# How a minibinder fits the arginine-rich face of a DUF2087 protein

The starting design was a helical, 76-residue minibinder that sat with its second and third helices, and the loop between them, against a DUF2087 domain-containing protein from Halobacteria.

Target sequence: MKFKLVPEPPASLDRVAEAQRAVPLVPGSEDDCCERLMRRLDFPSRDVARTWLTFLRALELAEQTPEGSFVRRRTDPTPDHLRRAFRERIFGAEDVRSMLSSDPTTVDEAFAAFEGRVPVWEHHKNPNEWRTIWRDRVETMLEWFVLLGVAEKQDGGYVLTE

Starting binder: MKFKNKKDVVKKLDELLKSGDIEKMEKVMKFILEDVEGDLDEFKKYLSLSKSIKLYKYLKDYFIKNNSKFKDFLKR

In silico complex, binder last:
């Protein structure tokens, strides 16, 4: 299963570890988990907290039970773990990564190359907005690659550091 | 160490307090500290599940020793 929701990247990976620790060690409801996230990370809304909770699942730092409860995984959120999980479990992440090289790639260039990989039902669901939505997602993924040490910003674009 | 809810955590702690198993009590308390992490609202939830004055005092005293954030609140 791949996840589409990616939150705004924080200033450092320490914030990811902080978010993981907000997920309870005993199974808690979505409401309880969102309240913990909002309290501990000072998130501005429940929607932001919910996005982070889903993102922590994608990164294999939290689990959802069949009943819809959430519990913290005791996996250390090392940079290697986060890079692997992000690339494997975030929809489009590996595609966007493949578009990077030693030459700077702008957000517009990355989205142009990625555009054909947007699922057709996304076009139908948001016929006037899907390009904006998915360009924003590509930009967010690129910023996460910078935070994860996969890329760096150079000359108005993104350059692969690997 | 896994528990299904906070009530089961406190119940286990109560059982260990009665049997005097200091080593296992420490493990359960470390689990609670790791879950709570200075979040007073979460600590209050564990504290409210205490069934006896002895267990209540044990939880309170242990948290005061292990997290300075709780000292000022718990003195009130």
């Amino acid at each position: 299963m791949k996840f589409k929701l990616v939150p705004e990247p924080p200033a450092s990976l320490d914030r990811v570890a902080e978010a993981q620790r907000a997920v309870p060690l005993v199974p808690g409801s979505e409401d309880d988990c969102c309240e913990r996230l909002m309290r501990r990370l000072d998130f501005p809304s429940r929607d932001v907290a919910r996005t982070w909770l889903t993102f922590l699942r994608a990164l294999e730092l939290a689990e959802q039970t069949p009943e819809g409860s959430f519990v913290r995984r005791r996996t250390d959120p090392t940079p290697d773990h986060l890079r692997r999980a992000f690339r494997e479990r975030i929809f489009g992440a590996e595609d966007v990564r493949s578009m990077l090289s030693s030459d700077p790639t702008t957000v517009d260039e990355a989205f142009a190359a990625f555009e054909g990989r947007v699922p057709v039902w996304e076009h139908h669901k948001n016929p006037n907005e899907w390009r904006t939505i998915w360009r924003d997602r590509v930009e967010t993924m690129l910023e996460w690659f910078v935070l994860l040490g996969v890329a760096e910003k150079q000359d108005g674009g993104y350059v692969l550091t690997e | 160490m896994k528990f299904k809810n906070k009530k089961d955590v406190v119940k286990k702690l109560d059982e260990l307090l009665k049997s005097g198993d200091i080593e296992k009590m420490e493990k359960v308390m470390k689990f609670i500290l790791e879950d709570v992490e200075g979040d007073l609202d979460e600590f209050k939830k564990y504290l409210s599940l205490s069934k006896s004055i002895k267990l209540y005092k044990y939880l309170k005293d242990y948290f005061i020793k292990n997290n300075s954030k709780f000292k000022d609140f718990l003195k009130r």

Every structure and binding outcome here was a prediction from modeling, with nothing measured.

On helix 2, binder F31 lay against target L25 and V26, while binder E34 touched L25 and formed salt bridges with target R72 and R74. Binder D35 hydrogen-bonded to the backbone of target L25 and paired with target R36. Further along, binder E37, D39, D41 and E42 spread their negative charges across target R21, R36, R39 and R40. Binder K6 and K45 sat near like charges, target R36 and R39 respectively.

## The acidic side chains of helices 2 and 3

Trial 1 made K4Y/N5I/E34F/E42S, and versus the reference (the best design so far, here the start) it was predicted to be a far weaker binder. Binder K4 and N5 had only grazed the target, but E34 had paired with target R72 and R74, and E42 with target R36 and R39. The variant could not be placed reliably. Losing the acids was a plausible cause, though no substitution was isolated.

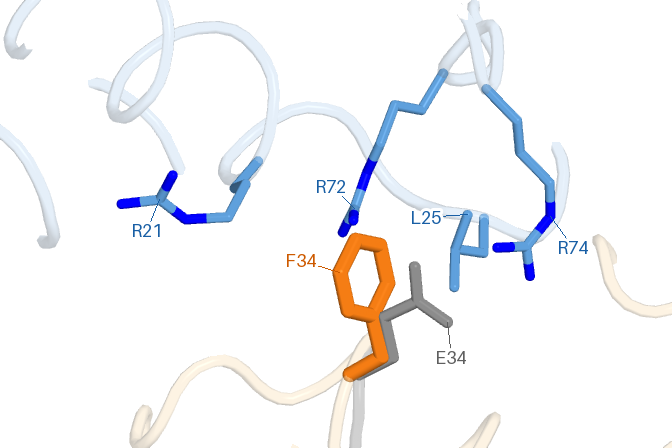
E34F laid onto the reference's pose near target R21, L25, R72 and R74, with the old side chain gray, the new one orange and target residues blue. Each close-up shows one of several predicted models, with close polar atoms joined by dashes; some don't hold up in repeat predictions, and the text doesn't count them.

In trial 2, modeling of K4E/F31Y/E34Q/E42I placed it far below the reference, again without a dependable pose. Glutamine keeps the shape of binder E34 but lacks its charge, and isoleucine at 42 cannot form a salt bridge. The new acid at peripheral position 4 apparently did not compensate.

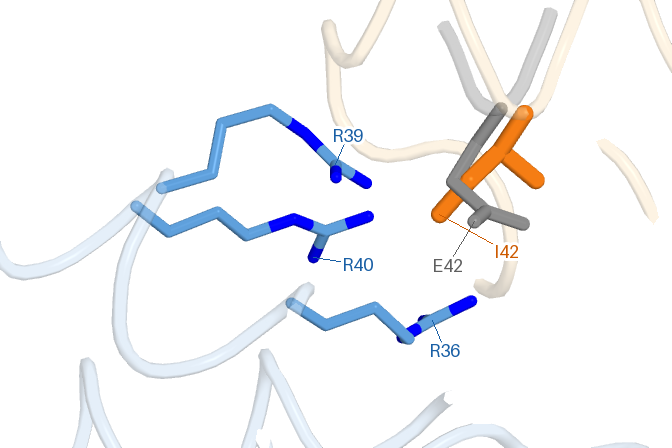
E42I with target R36, R39 and R40.

For trial 3, the model suggested that D41E left affinity higher than before. Binder D41 had both rested against target R39 and formed a salt bridge with it, whereas E41 kept only the packing. The extra methylene may have fitted better along the arginine, but the contacts alone did not explain the gain. D41E was carried forward.

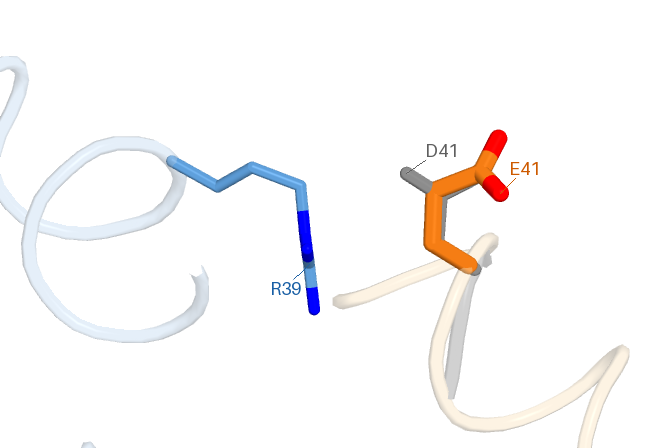
D41E beside target R39.

## Helix 1 and the residues around the central loop

Trial 4 tested K12T, and the predicted verdict was roughly neutral. Neither lysine nor threonine at this helix 1 position made lasting contact with the target, which fitted the result. The reference kept K12.

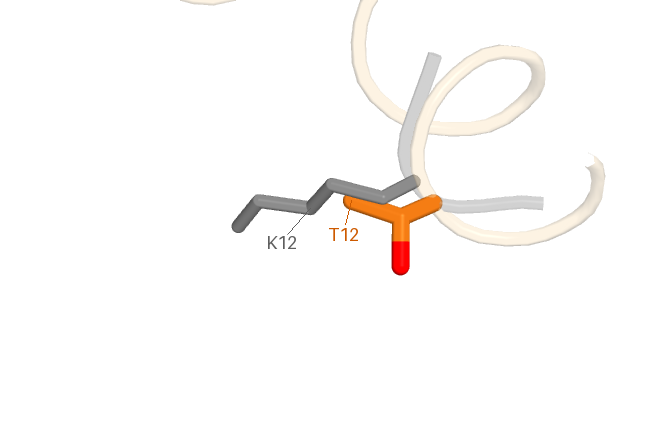
K12T, with no target residue near enough to draw.

In trial 5, predicted affinity after K4V/V9Y/V36Y/E42R stood far below that of the reference. No trustworthy pose emerged. E42R put a positive charge where the binder had paired with target R36 and R39, so repulsion was a likely contributor. Binder V36 had made a backbone hydrogen bond with target R40, and V9 had brushed target V26. Tyrosines there might also have crowded the interface or disturbed the fold.

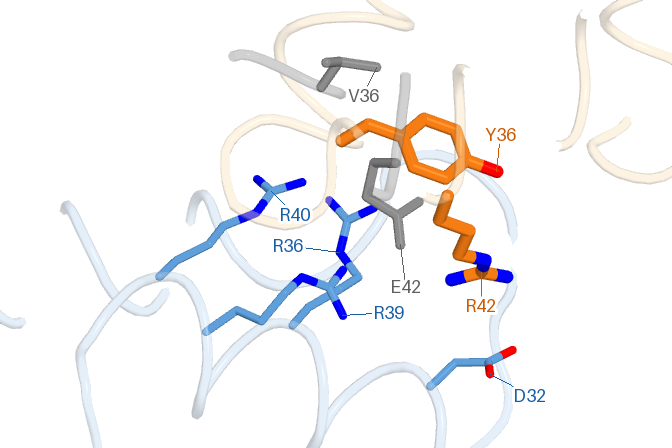
E42R and V36Y laid onto the reference's pose, with target D32, R36, R39 and R40.

With E37L, in trial 6, the binder's computed affinity fell. In the central loop, binder E37 had lain against target R21 and formed a salt bridge with it. Leucine preserved the packing but lost the pairing, so this lone substitution suggested that the charge itself was useful here.

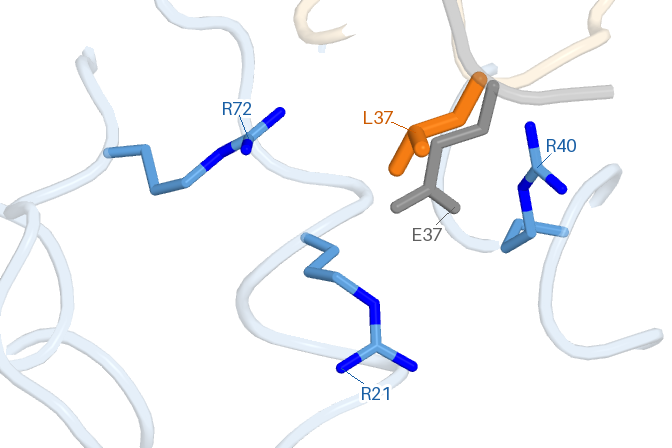
E37L with target R21, R40 and R72.

## Helix 2 and the N-terminal loop

Trial 7 made V9T/E34D/E37R/Y46L, which was predicted to bind far more weakly than the reference. The shorter binder D34 still reached target L25 and R72, but lost the salt bridge to R74 and the backbone hydrogen bond with R72. Binder R37 set a positive charge beside target R21. Binder T9 still grazed target V26, while L46 lost that light touch.

Elsewhere, binder F3 gained packing against target V26, and binder K6 traded its closeness to target R36 for a salt bridge with target D32, which binder E42 also approached. The damage at 34 and 37 probably outweighed any benefit.

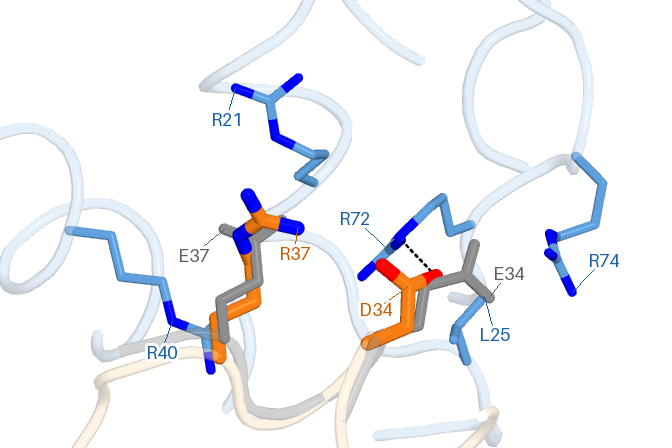
E34D and E37R with target R21, L25, R40, R72 and R74.

In trial 8, modeling placed K4L about level with the reference. Leucine, like lysine, only skimmed target P27, so the more hydrophobic side chain seemingly found little to bury against. K4 stayed.

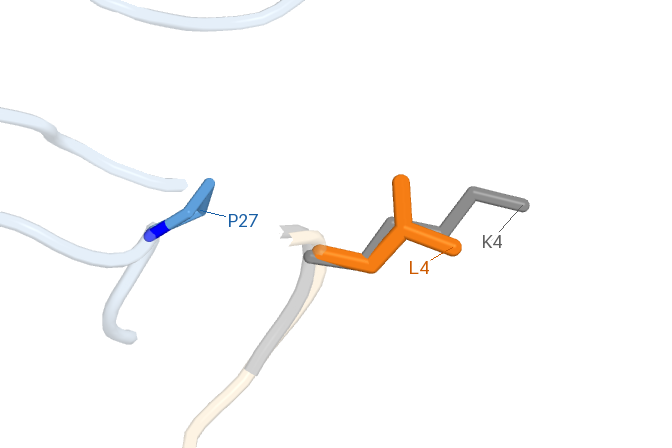
K4L beside target P27.

For trial 9, the model suggested that F3I/F31N/E34R/D35K left affinity far lower than before. The variant had no reliable placement. Binder E34 and D35 had both paired with target arginines, and reversing their charges would be expected to turn attraction into repulsion. F31N also removed the hydrophobic cover from target L25 and V26, whereas binder F3 had been marginal.

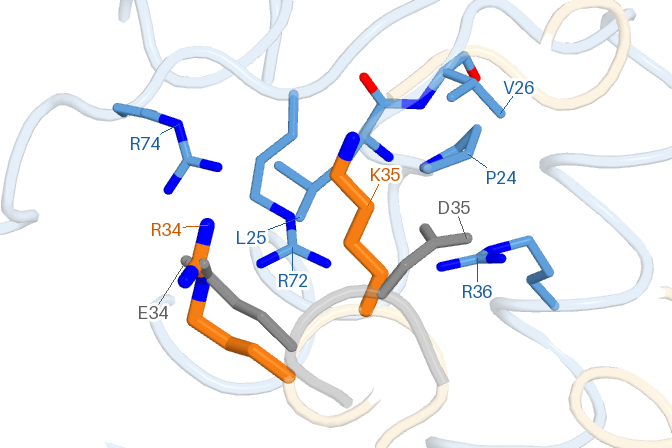
D35K and E34R laid onto the reference's pose, with target P24, L25, V26, R36, R72 and R74.

## The central loop and its flanking helices

Trial 10 tested E37D/E42D/S50F/F70I, and the predicted verdict was a gain. Binder D37 kept its packing and salt bridge with target R21. Binder D42 held on to target R36 and R39 and added R40, though it also sat near the like charge of target D32. Binder D39 gained packing against target R39, while binder E34 lost its packing with target L25 and its salt bridge to R72.

Positions 50 and 70 made no sustained target contact before or after. A better fit of aspartate 42 among the arginines was an appealing explanation, but it was not tested alone. All four substitutions entered the reference.

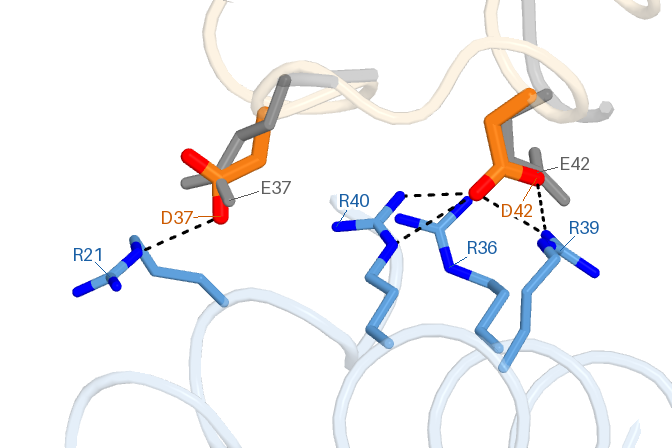
E42D and E37D with target R21, R36, R39 and R40.

In trial 11, expected affinity after F31Y/E34N/D39E/D42K stood far below that of the reference. With no convincing pose, only the old contacts offered clues. D42K reversed a charge that had engaged target R36, R39 and R40, and E34N removed the partner of target R74. Those seemed likelier causes than the more conservative F31Y and D39E.

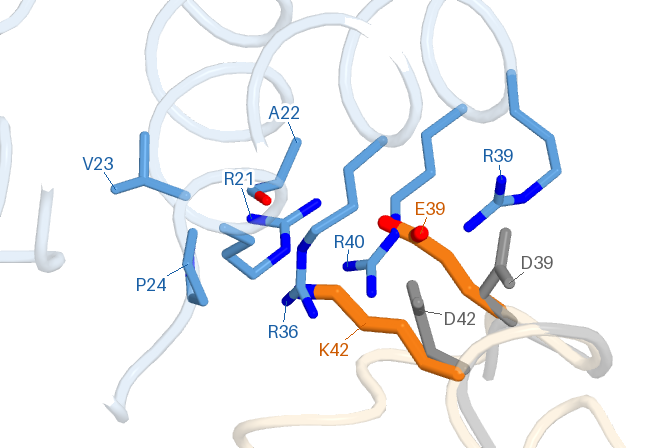
D42K and D39E laid onto the reference's pose, with target R21, A22, V23, P24, R36, R39 and R40.

With F31L/E34D/D39P/Y46S, in trial 12, predicted affinity fell sharply, and the binder's position was again uncertain. Proline removed the acid that had paired with target R39 and R40, and may have distorted the loop. Aspartate at 34 may have fallen short of target R74, as in trial 7. The other substitutions shrank side chains near target V26, with unknown individual effects.

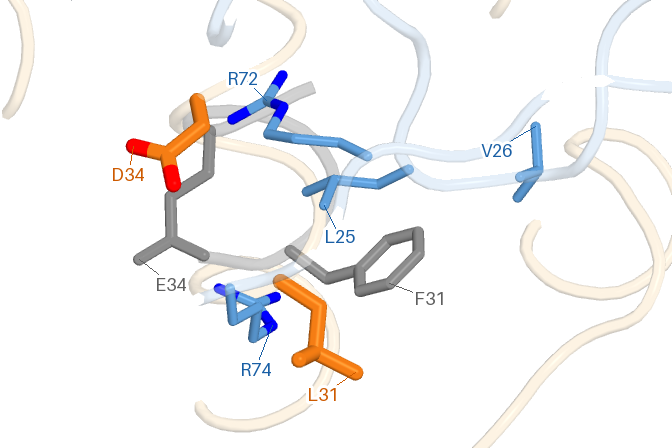
E34D and F31L laid onto the reference's pose, with target L25, V26, R72 and R74.

## The scaffold and the hydrophobic patch

Trial 13 made F63G, which was predicted to be a weaker binder than the reference. This helix 4 position had no persistent target contact in either form. Binder E34 even regained packing with target L25, and binder D35 added a backbone hydrogen bond with target R72, so the contacts did not explain the loss. Glycine may have loosened the helix or the core behind the interface.

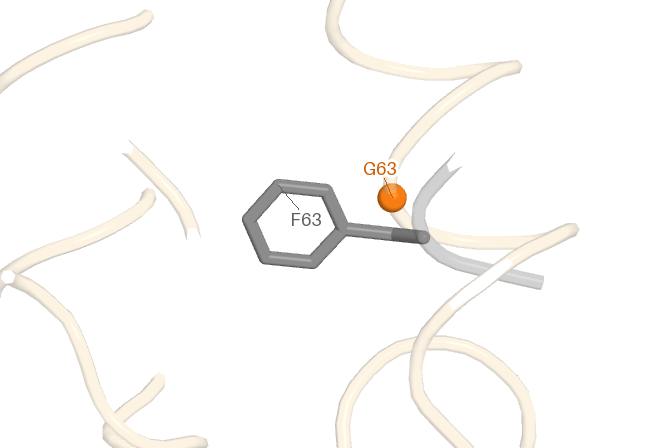
F63G, with no target residue close enough to be shown.

In trial 14, modeling of I22K/K30E/F31L/Y56N placed it above the reference. Of these positions, only 31 steadily touched the target, and leucine covered target L25 and V26 as phenylalanine had. Binder K6 gained a salt bridge with target D32, V9 settled against target V26, and E34 returned to target L25. In exchange, binder E34 lost its backbone hydrogen bond with target R72, and binder D37 let go of target R21.

This looked like a small shift in seating that could not be credited to any one substitution. It also showed that F31L, present in trial 12, could be tolerated. All four were carried forward.

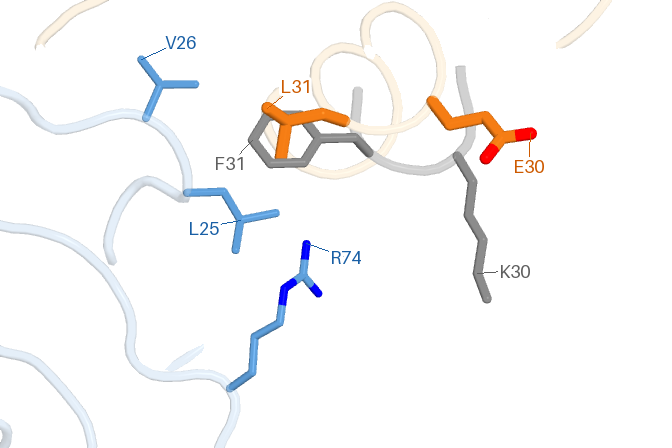
F31L and K30E with target L25, V26 and R74.

## The N-terminal edge and helix 3

For trial 15, the model suggested that K4F/K6A/V36T/E41Y left affinity lower than before. Binder A6 only grazed target V26 and P27, escaping the like charge of target R36 but giving up the salt bridge to D32. Binder F4 stayed peripheral, and T36 kept the backbone hydrogen bond with target R40. Binder Y41 lay against target E35 as well as R39, while binder K45 lost its salt bridge to E35 and binder D39 its packing with R39. The lost pairings may have mattered most, even though binder D37 recovered its bridge to target R21.

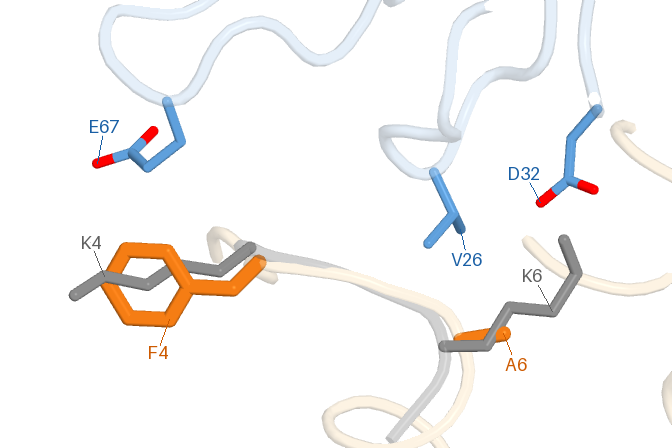
K6A and K4F with target V26, D32 and E67.

Trial 16 tested E41L, and the computed verdict was about neutral. Leucine rested on target R39 just as glutamate had, suggesting that this position supplied packing more than charge. E41 was retained.

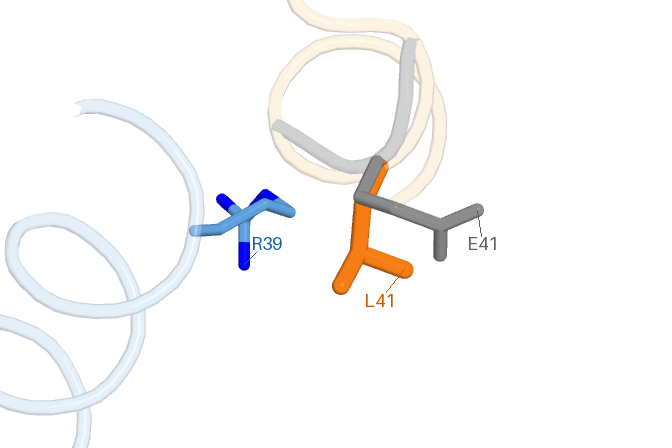
E41L beside target R39.

## The whole interface

The best design came from trial 14 and carried I22K/K30E/F31L/E37D/D41E/E42D/S50F/Y56N/F70I. It was predicted to bind far better than the start, with a confidently modeled interface.

Final binder: MKFKNKKDVVKKLDELLKSGDKEKMEKVMELILEDVDGDLEDFKKYLSLFKSIKLNKYLKDYFIKNNSKIKDFLKR

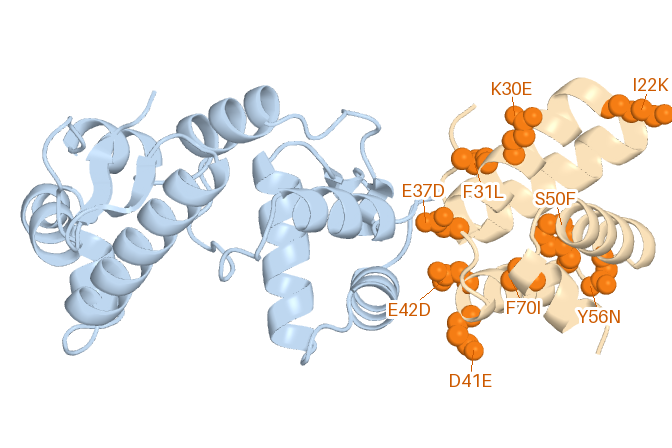
The final complex, with the target pale blue, the binder pale orange and side chains that differ from the start as orange spheres.

The predictions favored an acidic strip facing the target's arginines: binder E34 toward target R74, D35 toward target R36, D39 toward target R39 and R40, and D42 among target R36, R39 and R40. Length appeared to matter, with glutamate favored at 34 and aspartate fitting well at 42, though that evidence came from grouped substitutions. At binder position 37, glutamate did better than leucine, even if the final D37 no longer held target R21.

Beside the strip, the favored design covered target L25 and V26 with hydrophobic binder L31, helped at V26 by V9. Binder position 41 suited glutamate or leucine lying along target R39. Lysines had a place near the target's acids, with binder K6 reaching target D32 and binder K45 reaching target D32 and E35.

The predictions argued against neutralizing or reversing the strip's charges, and against replacing the scaffold's F63 with glycine. They showed little to gain from the single substitutions tried at binder positions 4 and 12.